Client: I have an 87-residue minibinder designed against Ribonuclease 3 from Sphingomonadales.

The target sequence is: MSDTLDTGALADIIGCTPDDVALYDLALTHGSTGRADYQRLEFLGDRVLGLVIASELYTRFPTASEGEMSSRLHVLASGATCAAIAQRLDLTALIRFGAQARNDGGRYSDNIAADAIEALIGALYLDKGADTARQFILTHWNEMIDGQQAAPKHPKAALQEWALARKRRPPEYEIVSREGPDHAPRFRVAVSVGKLARAEAEGASKQAAETAAAAALLAELEGMKE

The starting design is: MIRPGESEEEYRARKERFERMNAIMMRFAGGAIQLIEAGAPEEEVERLLRESFEEVRRVLTPEEYASYRRRLEALLAELKELIARRR

Modelled complex:
Amino acid sequence: MSDTLDTGALADIIGCTPDDVALYDLALTHGSTGRADYQRLEFLGDRVLGLVIASELYTRFPTASEGEMSSRLHVLASGATCAAIAQRLDLTALIRFGAQARNDGGRYSDNIAADAIEALIGALYLDKGADTARQFILTHWNEMIDGQQAAPKHPKAALQEWALARKRRPPEYEIVSREGPDHAPRFRVAVSVGKLARAEAEGASKQAAETAAAAALLAELEGMKE
Amino acid sequence: MIRPGESEEEYRARKERFERMNAIMMRFAGGAIQLIEAGAPEEEVERLLRESFEEVRRVLTPEEYASYRRRLEALLAELKELIARRR
Repeated sequence: MSDTLDTGALADIIGCTPDDVALYDLALTHGSTGRADYQRLEFLGDRVLGLVIASELYTRFPTASEGEMSSRLHVLASGATCAAIAQRLDLTALIRFGAQARNDGGRYSDNIAADAIEALIGALYLDKGADTARQFILTHWNEMIDGQQAAPKHPKAALQEWALARKRRPPEYEIVSREGPDHAPRFRVAVSVGKLARAEAEGASKQAAETAAAAALLAELEGMKE
Repeated sequence: MIRPGESEEEYRARKERFERMNAIMMRFAGGAIQLIEAGAPEEEVERLLRESFEEVRRVLTPEEYASYRRRLEALLAELKELIARRR
């Protein structure tokens, strides 16, 4: 049983009936078995994933620069993102391991989940074609694509751009104070651009306070341009 | 999929934890990308992402976080390399 691929569970994950079960068996075989494993399919799946995501970024965000698209693709197709989706799907439950595989807190180690979902995409591409693979990717990546692109410009990034556009030194942040109990701290942070532009803000974390301070300074700077 | 020995309540809790983790990751990654595009110093990008590690740690179980932390560090290393290639 444990050496037999659960094709019902597989079909639920991929959203269709597999035609060539052996491809998926290969995609879900870890190298610790000593047999042919998922590495070649992972190589293919990585490229398929990259193509699909790049196409989506191009289509959905026609004003995004090549640099922005490249940075977003890098994150969306990263091992960390792939691992997160594989964990959401509980894909590692279907992976076959060799008898000697270490079984500790990292049994489904940081790389295995990421490798497996890319290998699965490669198998799906070969078995069912590009459109099926694309649909699988979009089903599971769509929220992440939107989440990365949602919301107005991050205030720290906007302040950085403001300074760069005017050939000023980058914004500098400093913690002014930390108050409150350890489990509910209040940070006060100042940000400055040069000698004359400064603002302060508070937040529940250093990053929250920095973000608020950047937003406050940017608002002052933009008001001065009237 | 419910795991052997996992109750439905435990399954739903696990799925919710990973959904929250994914949301945290994408929010911070989006901010990091904007900082990179704006030409921010590498240390600013690293600080933002390390804040996300702490948020994820508070959402996942200790065992889940230990397994996932290595992937978070790998993402940070990849982004630092991306910054280096652009400069």

How does it sit?

Consultant: Every structure and effect I describe is predicted, and none rests on a measurement. The binder has three helices. The first runs from target Gln87 past Met144 to the region around His154. The second lies near target Lys156 and Gln207, and the third follows the target helices from Gly67 to Ala83 and reaches Asp110. Each variant is built on the running best and compared with it, beginning with this design.

Client: What is the expected binding outcome of R71Y?

Consultant: Binder Arg71, in helix 3, rests against target Ala80, Ala83 and Asp110. Binding is predicted to be impaired, so the mutation is dropped. Tyrosine keeps Ala83 and Asp110 but leaves Ala80, and binder Arg14 loses its salt bridge to target Asp90. A rigid ring may suit this spot less well than a flexible polar chain.

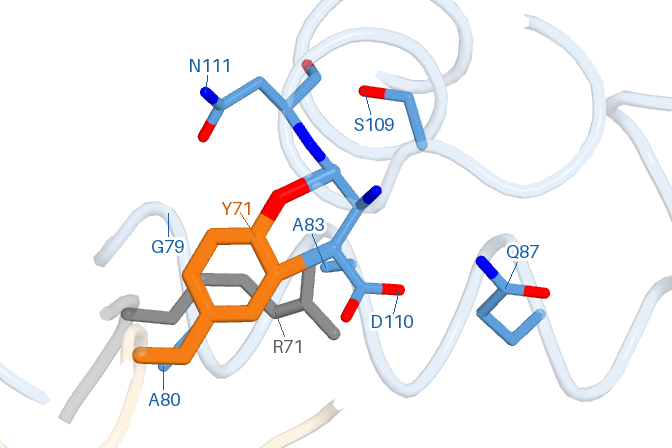
R71Y, with the old side chain gray, the new one orange, and target residues including Ala80, Ala83 and Asp110 blue. In every panel, a dashed line is a polar contact in that particular model; the text goes by what most predictions agree on, which may be fewer bonds.

Client: Is the L35I variant predicted to bind less well than the running best?

Consultant: Binder Leu35, in helix 1, lies against target Lys156 and Ala157. Yes, much weaker binding is predicted. The variant has no reliable placement on the target, so there are no new contacts to read. Isoleucine is the same size but branches next to the backbone, which may disturb the helix or its fit.

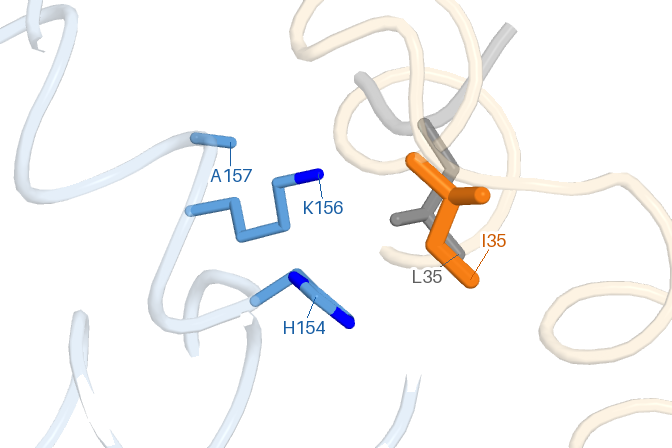
L35I beside target His154, Lys156 and Ala157.

Client: If N22A were made, would the predicted result be a stronger or weaker binder?

Consultant: Binder Asn22, in helix 1, touches target Met144. Far weaker, by prediction, and the way the proteins meet becomes uncertain. Alanine generally favors helices, so I suspect the cost lies in losing asparagine's reach or its polar amide.

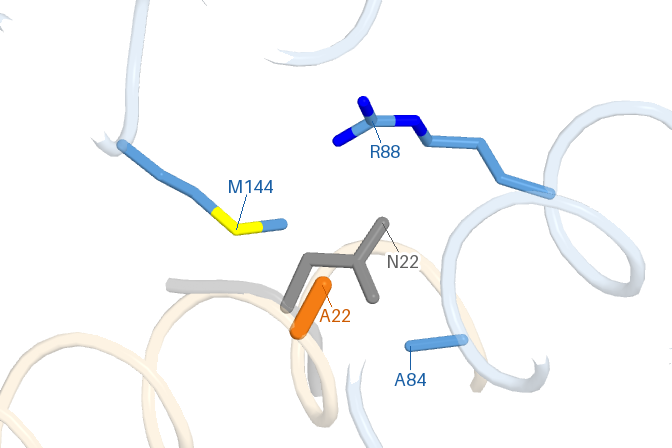
N22A with target Ala84, Arg88 and Met144.

Client: Which direction does the computed affinity move with R86V?

Consultant: Binder Arg86, at the end of helix 3, leans on target Gly67 and hydrogen bonds to its backbone and to Ser71. Predicted affinity moves sharply downward. No dependable bound arrangement emerges. Valine is short and its side chain cannot hydrogen bond, so this end of the helix plausibly loses its hold.

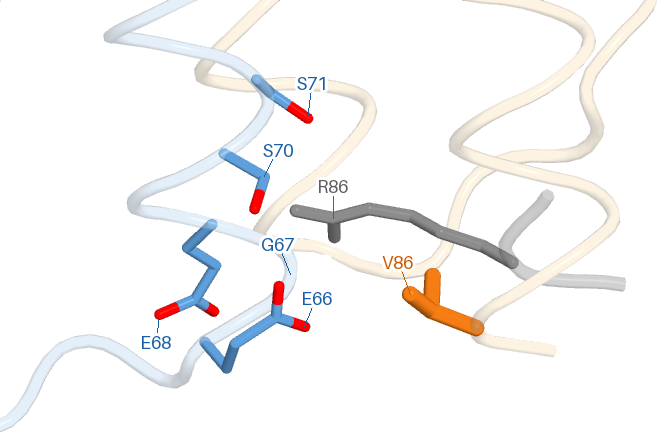
R86V near target Gly67, Glu68 and Ser71.

Client: What should I expect from Y68W relative to the running best?

Consultant: Binder Tyr68, in helix 3, has no consistent contact with the target here. Binding is expected to be severely impaired. The complex cannot be placed with confidence, and the contacts don't explain why. The larger ring might disturb the binder's own packing.

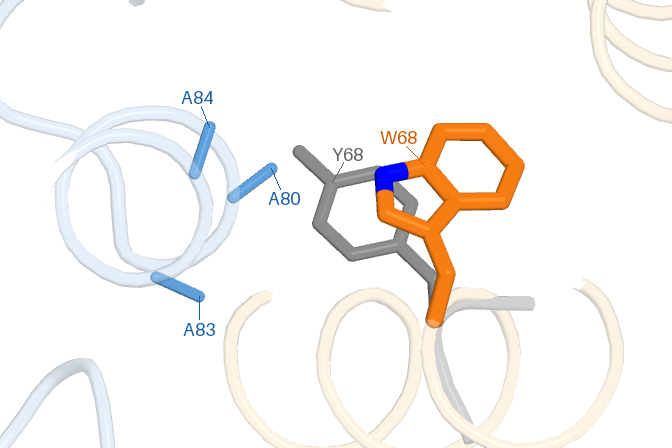
Y68W laid onto the earlier design's pose, with target Ala80, Ala83 and Ala84.

Client: Is weaker binding expected from I33Y?

Consultant: Binder Ile33, in helix 1, nestles among target Ser71, Arg72, Val75 and Gln148. Yes, a large loss is predicted. No trustworthy pose results. My inference is that a site holding a compact aliphatic group has little room for a long aromatic one.

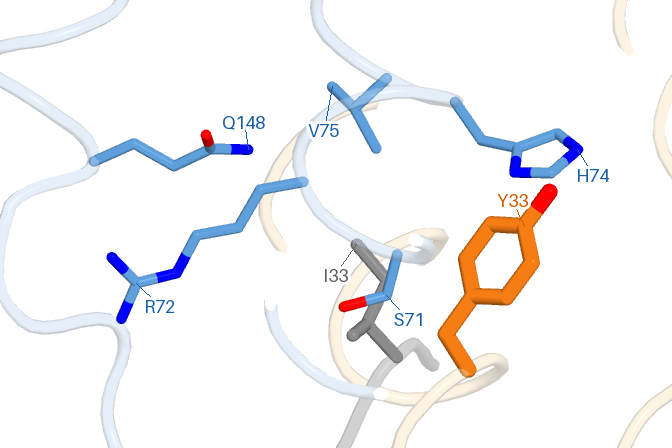
I33Y among target Ser71, Arg72, Val75 and Gln148.

Client: Would M1Y be expected to make a stronger or weaker binder?

Consultant: Binder Met1, in the opening loop, touches target Asp90 and Leu94. Weaker, as modelled. Tyrosine settles against target Arg107 and Tyr108 instead. Target Asp90 gains a hydrogen bond from binder Tyr11 but loses its salt bridge with binder Arg14. The relocated end seems to give up more than it gains.

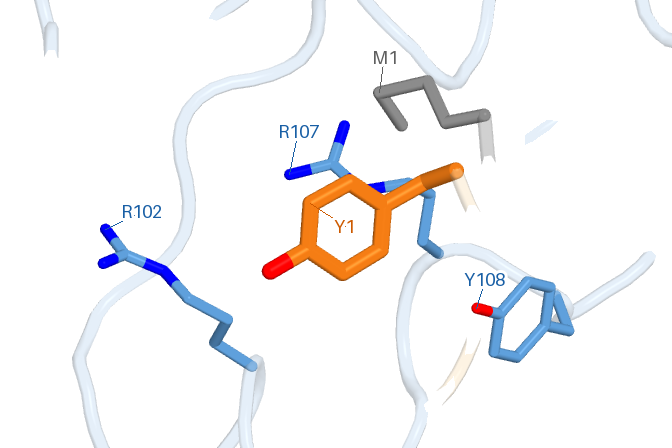
M1Y with target Arg102, Arg107 and Tyr108, the old binder laid onto the new pose.

Client: Which way does the modelled affinity go with R71Q?

Consultant: The binder still has Arg71 against target Ala80, Ala83 and Asp110. Predicted affinity stays about where it is, and the starting design remains the running best. Glutamine only grazes target Ala83, Gln87 and Asp110. The positive charge therefore looks dispensable in this pose, and tyrosine's trouble may be its shape.

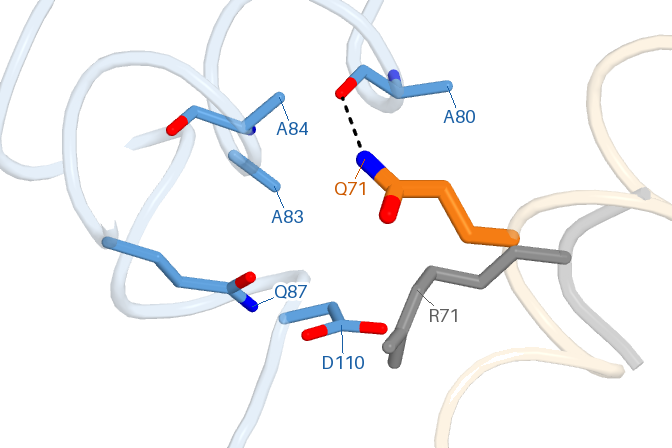
R71Q with target Ala83, Gln87 and Asp110, the old binder laid onto the new pose.

Client: Give me the expected outcome of E51L.

Consultant: Binder Glu51, in helix 2, lies against target Gln207. Predicted binding is much improved, and this variant becomes the running best. The pose shifts, though leucine itself finds no steady partner. Binder Phe18 gains target Ala84 and Arg88, and binder Met26 gains Val75, while binder Gln34 loses its contact with Lys153 and its hydrogen bond to His154. Removing a charge may let the binder settle differently, but the contacts at the mutated position don't explain so large a gain.

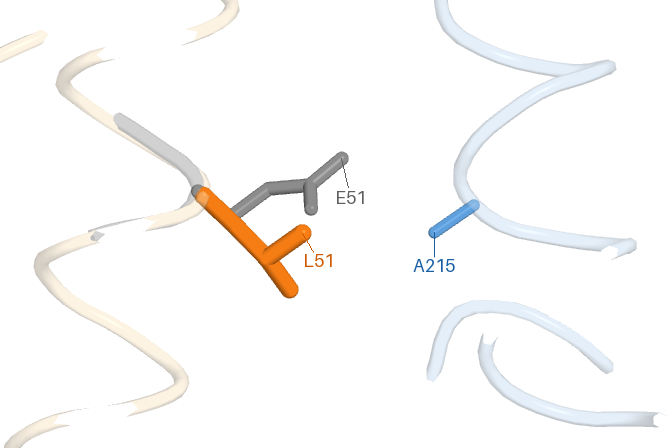
E51L near target Ala215, the old binder laid onto the new pose.

Client: With Leu51 in place, is the G31M variant expected to bind less well?

Consultant: Binder Gly31, in helix 1, only brushes target Ala151 and Pro152. No, better binding is predicted, and G31M is carried forward too. Methionine packs against Pro152. Binder Gln34 now touches target Lys153 and hydrogen bonds to the backbone of Pro152 and His154, although binder Arg27 loses Ala150 and Ala151. Methionine probably fills space beside this target loop, and may also steady the helix.

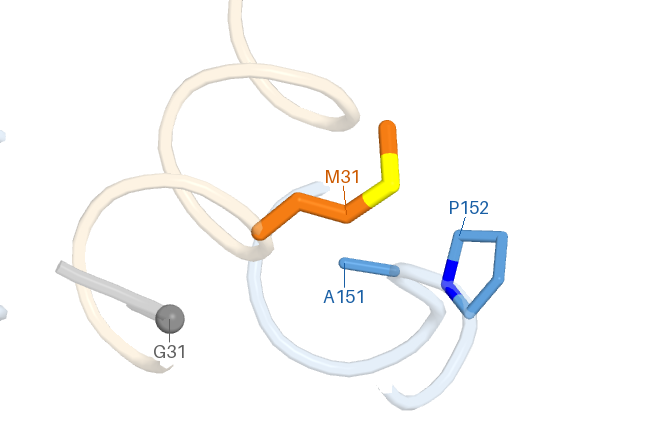
G31M beside target Ala151 and Pro152.

Client: If F18Y were made, would the modelled binder be stronger or weaker?

Consultant: Binder Phe18, in helix 1, covers target Ala84, Gln87 and Arg88. Neither; predicted binding is comparable, so phenylalanine stays. Tyrosine retains only Gln87, but the salt bridge from binder Arg14 to target Asp90 returns, and binder Lys15 hydrogen bonds to the Gln87 backbone. Polar gains may offset the lost packing.

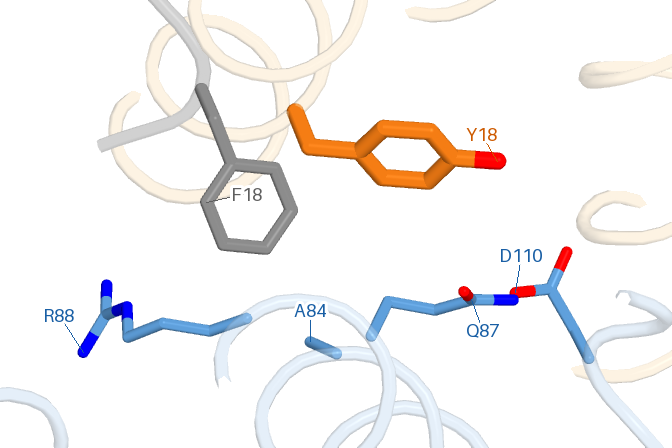
F18Y with target Ala84, Gln87 and Arg88.

Client: Where does the computed affinity move with N22L?

Consultant: Binder Asn22 still sits against target Met144. Downward, by prediction, so asparagine stays. Leucine also touches Met144, but binder Met26 loses target Val75 and binder Glu37 loses Gly67. Since alanine and leucine both fare worse, asparagine's polarity or shape may matter even beside a hydrophobic partner.

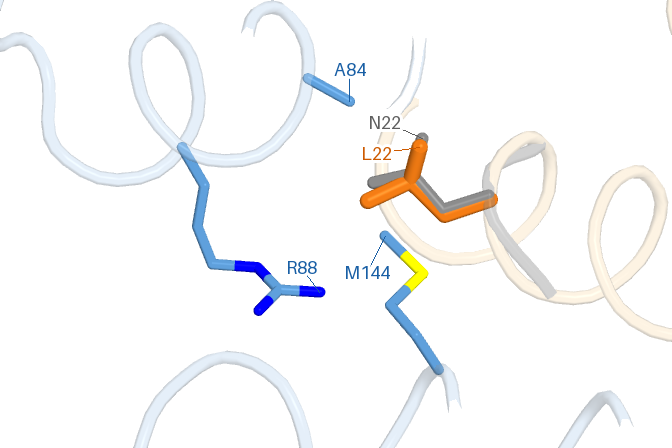
N22L with target Ala84, Arg88 and Met144.

Client: What is the expected outcome of R71Y on the current running best?

Consultant: Binder Arg71 now contacts target Ala80 and Ala83, hydrogen bonds to Gln87 and forms a salt bridge with Asp110. Modelled binding is impaired, and arginine is kept. Tyrosine touches just target Ala80 and Ala84. Binder Glu19 and Asn22 pick up target Glu143, but Glu19 loses its salt bridge to Arg88, and binder Phe18 loses Ala84 and Gln87. In both backgrounds, the ring seems a poor substitute for a flexible polar chain.

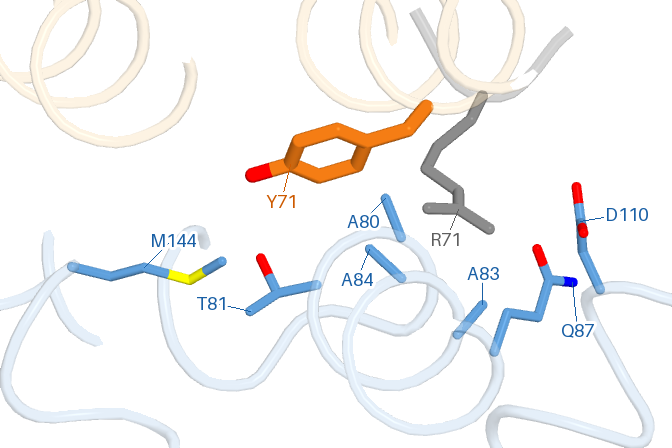
R71Y among target Ala80, Ala84, Gln87 and Asp110.

Client: Would the Q34N variant be predicted to bind less well?

Consultant: Binder Gln34, in helix 1, touches target Lys153 and hydrogen bonds to the backbone of Pro152 and His154. No, better binding is expected, and Q34N joins the running best. Asparagine keeps Pro152 and Lys153, gives up the His154 bond, and adds hydrogen bonds to target Arg72 and the Ala151 backbone. Farther off, binder Arg27 forms a salt bridge with target Glu222, and binder Glu43 reaches Ala204 and Ser205. The shorter chain probably places the same amide group better against the loop.

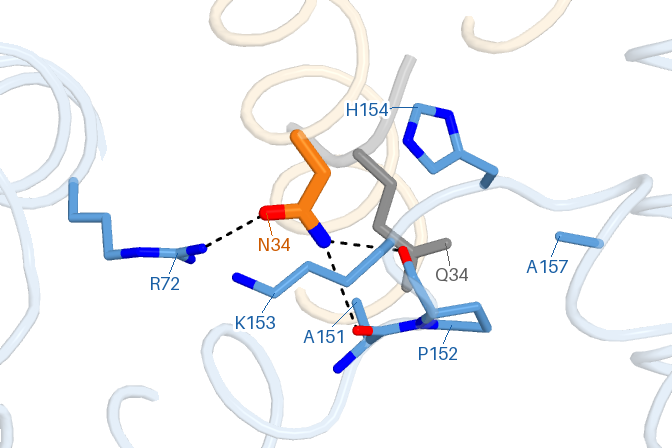
Q34N with target Arg72, Ala151, Pro152, Lys153 and His154.

Client: Would you expect the M31F variant to be stronger or weaker?

Consultant: Binder Met31 now lies between target Ala151, Pro152 and Ala215. Much weaker in the prediction, so methionine stays. Phenylalanine keeps those partners and adds target Leu218 and Ala219, but the pose shifts. Binder Glu43 loses target Ala204 and Ser205, and binder Glu44 loses its hydrogen bond to Gln207. The stiff ring may lever helix 2 out of place, so extra local contact need not help the whole interface.

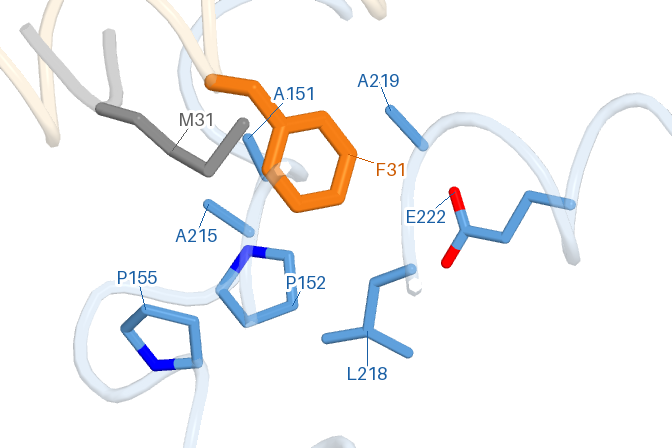
M31F among target Ala151, Pro152, Ala215, Leu218 and Ala219.

Client: Which direction does the predicted affinity take with L82P?

Consultant: Binder Leu82, in helix 3, rests on target Ser71 and His74. Computed affinity goes down, and leucine is retained. Proline keeps only His74, and binder Glu37 ends up near the like charge of target Glu68. Proline lacks the backbone hydrogen that a helix uses, so it probably distorts this stretch as well as covering less surface.

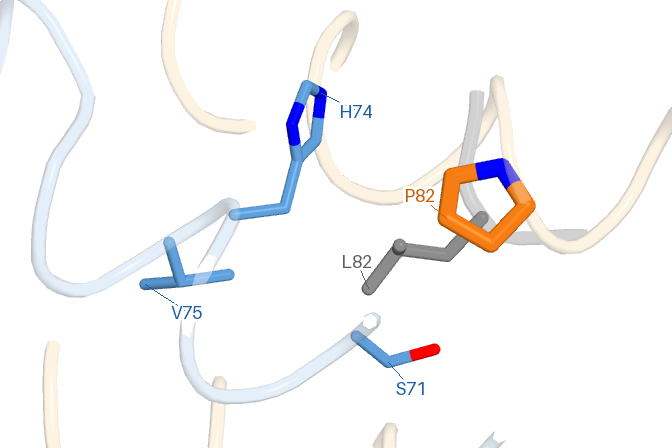
L82P beside target Ser71, His74 and Val75.

Client: Which design comes out best overall?

Consultant: The one carrying E51L, G31M and Q34N. It is predicted to bind far better than the start, with a confidently modelled interface in which binder Leu51 now packs against target Ala212, Ala215 and Ala216.

Its sequence is: MIRPGESEEEYRARKERFERMNAIMMRFAGMAINLIEAGAPEEEVERLLRLSFEEVRRVLTPEEYASYRRRLEALLAELKELIARRR

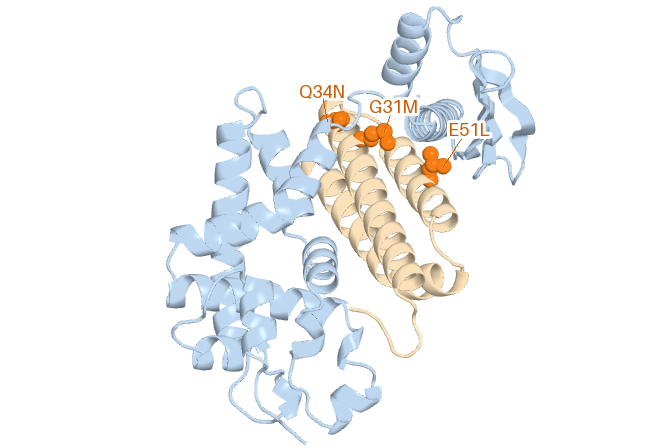
The whole final complex, with the target pale blue, the binder pale orange, and the side chains changed by E51L, G31M and Q34N as orange spheres.

Client: So what does this target want from a binder?

Consultant: The predictions favor leucine over glutamate at binder position 51, facing the target's alanine-rich helix. Along the target loop around Pro152, they favor a flexible hydrophobic methionine at binder position 31 and a short amide at 34, which reaches both the loop backbone and target Arg72.

They also favor keeping the binder's Ile33 and Leu35 for aliphatic packing, Asn22 beside target Met144, and Leu82 against target Ser71 and His74. Binder position 71 suits a flexible polar chain near target Gln87 and Asp110, with glutamine matching arginine in the starting design, and position 18 accepts phenylalanine or tyrosine. Binder Tyr68 and Arg86 look worth keeping, though each is varied only in the starting design and Arg86 is outside the final interface.

The changes they disfavor are aromatic rings at binder positions 1, 31, 33 and 71, tryptophan at 68, alanine or leucine at 22, branching next to the backbone at 35 or 86, and proline at 82.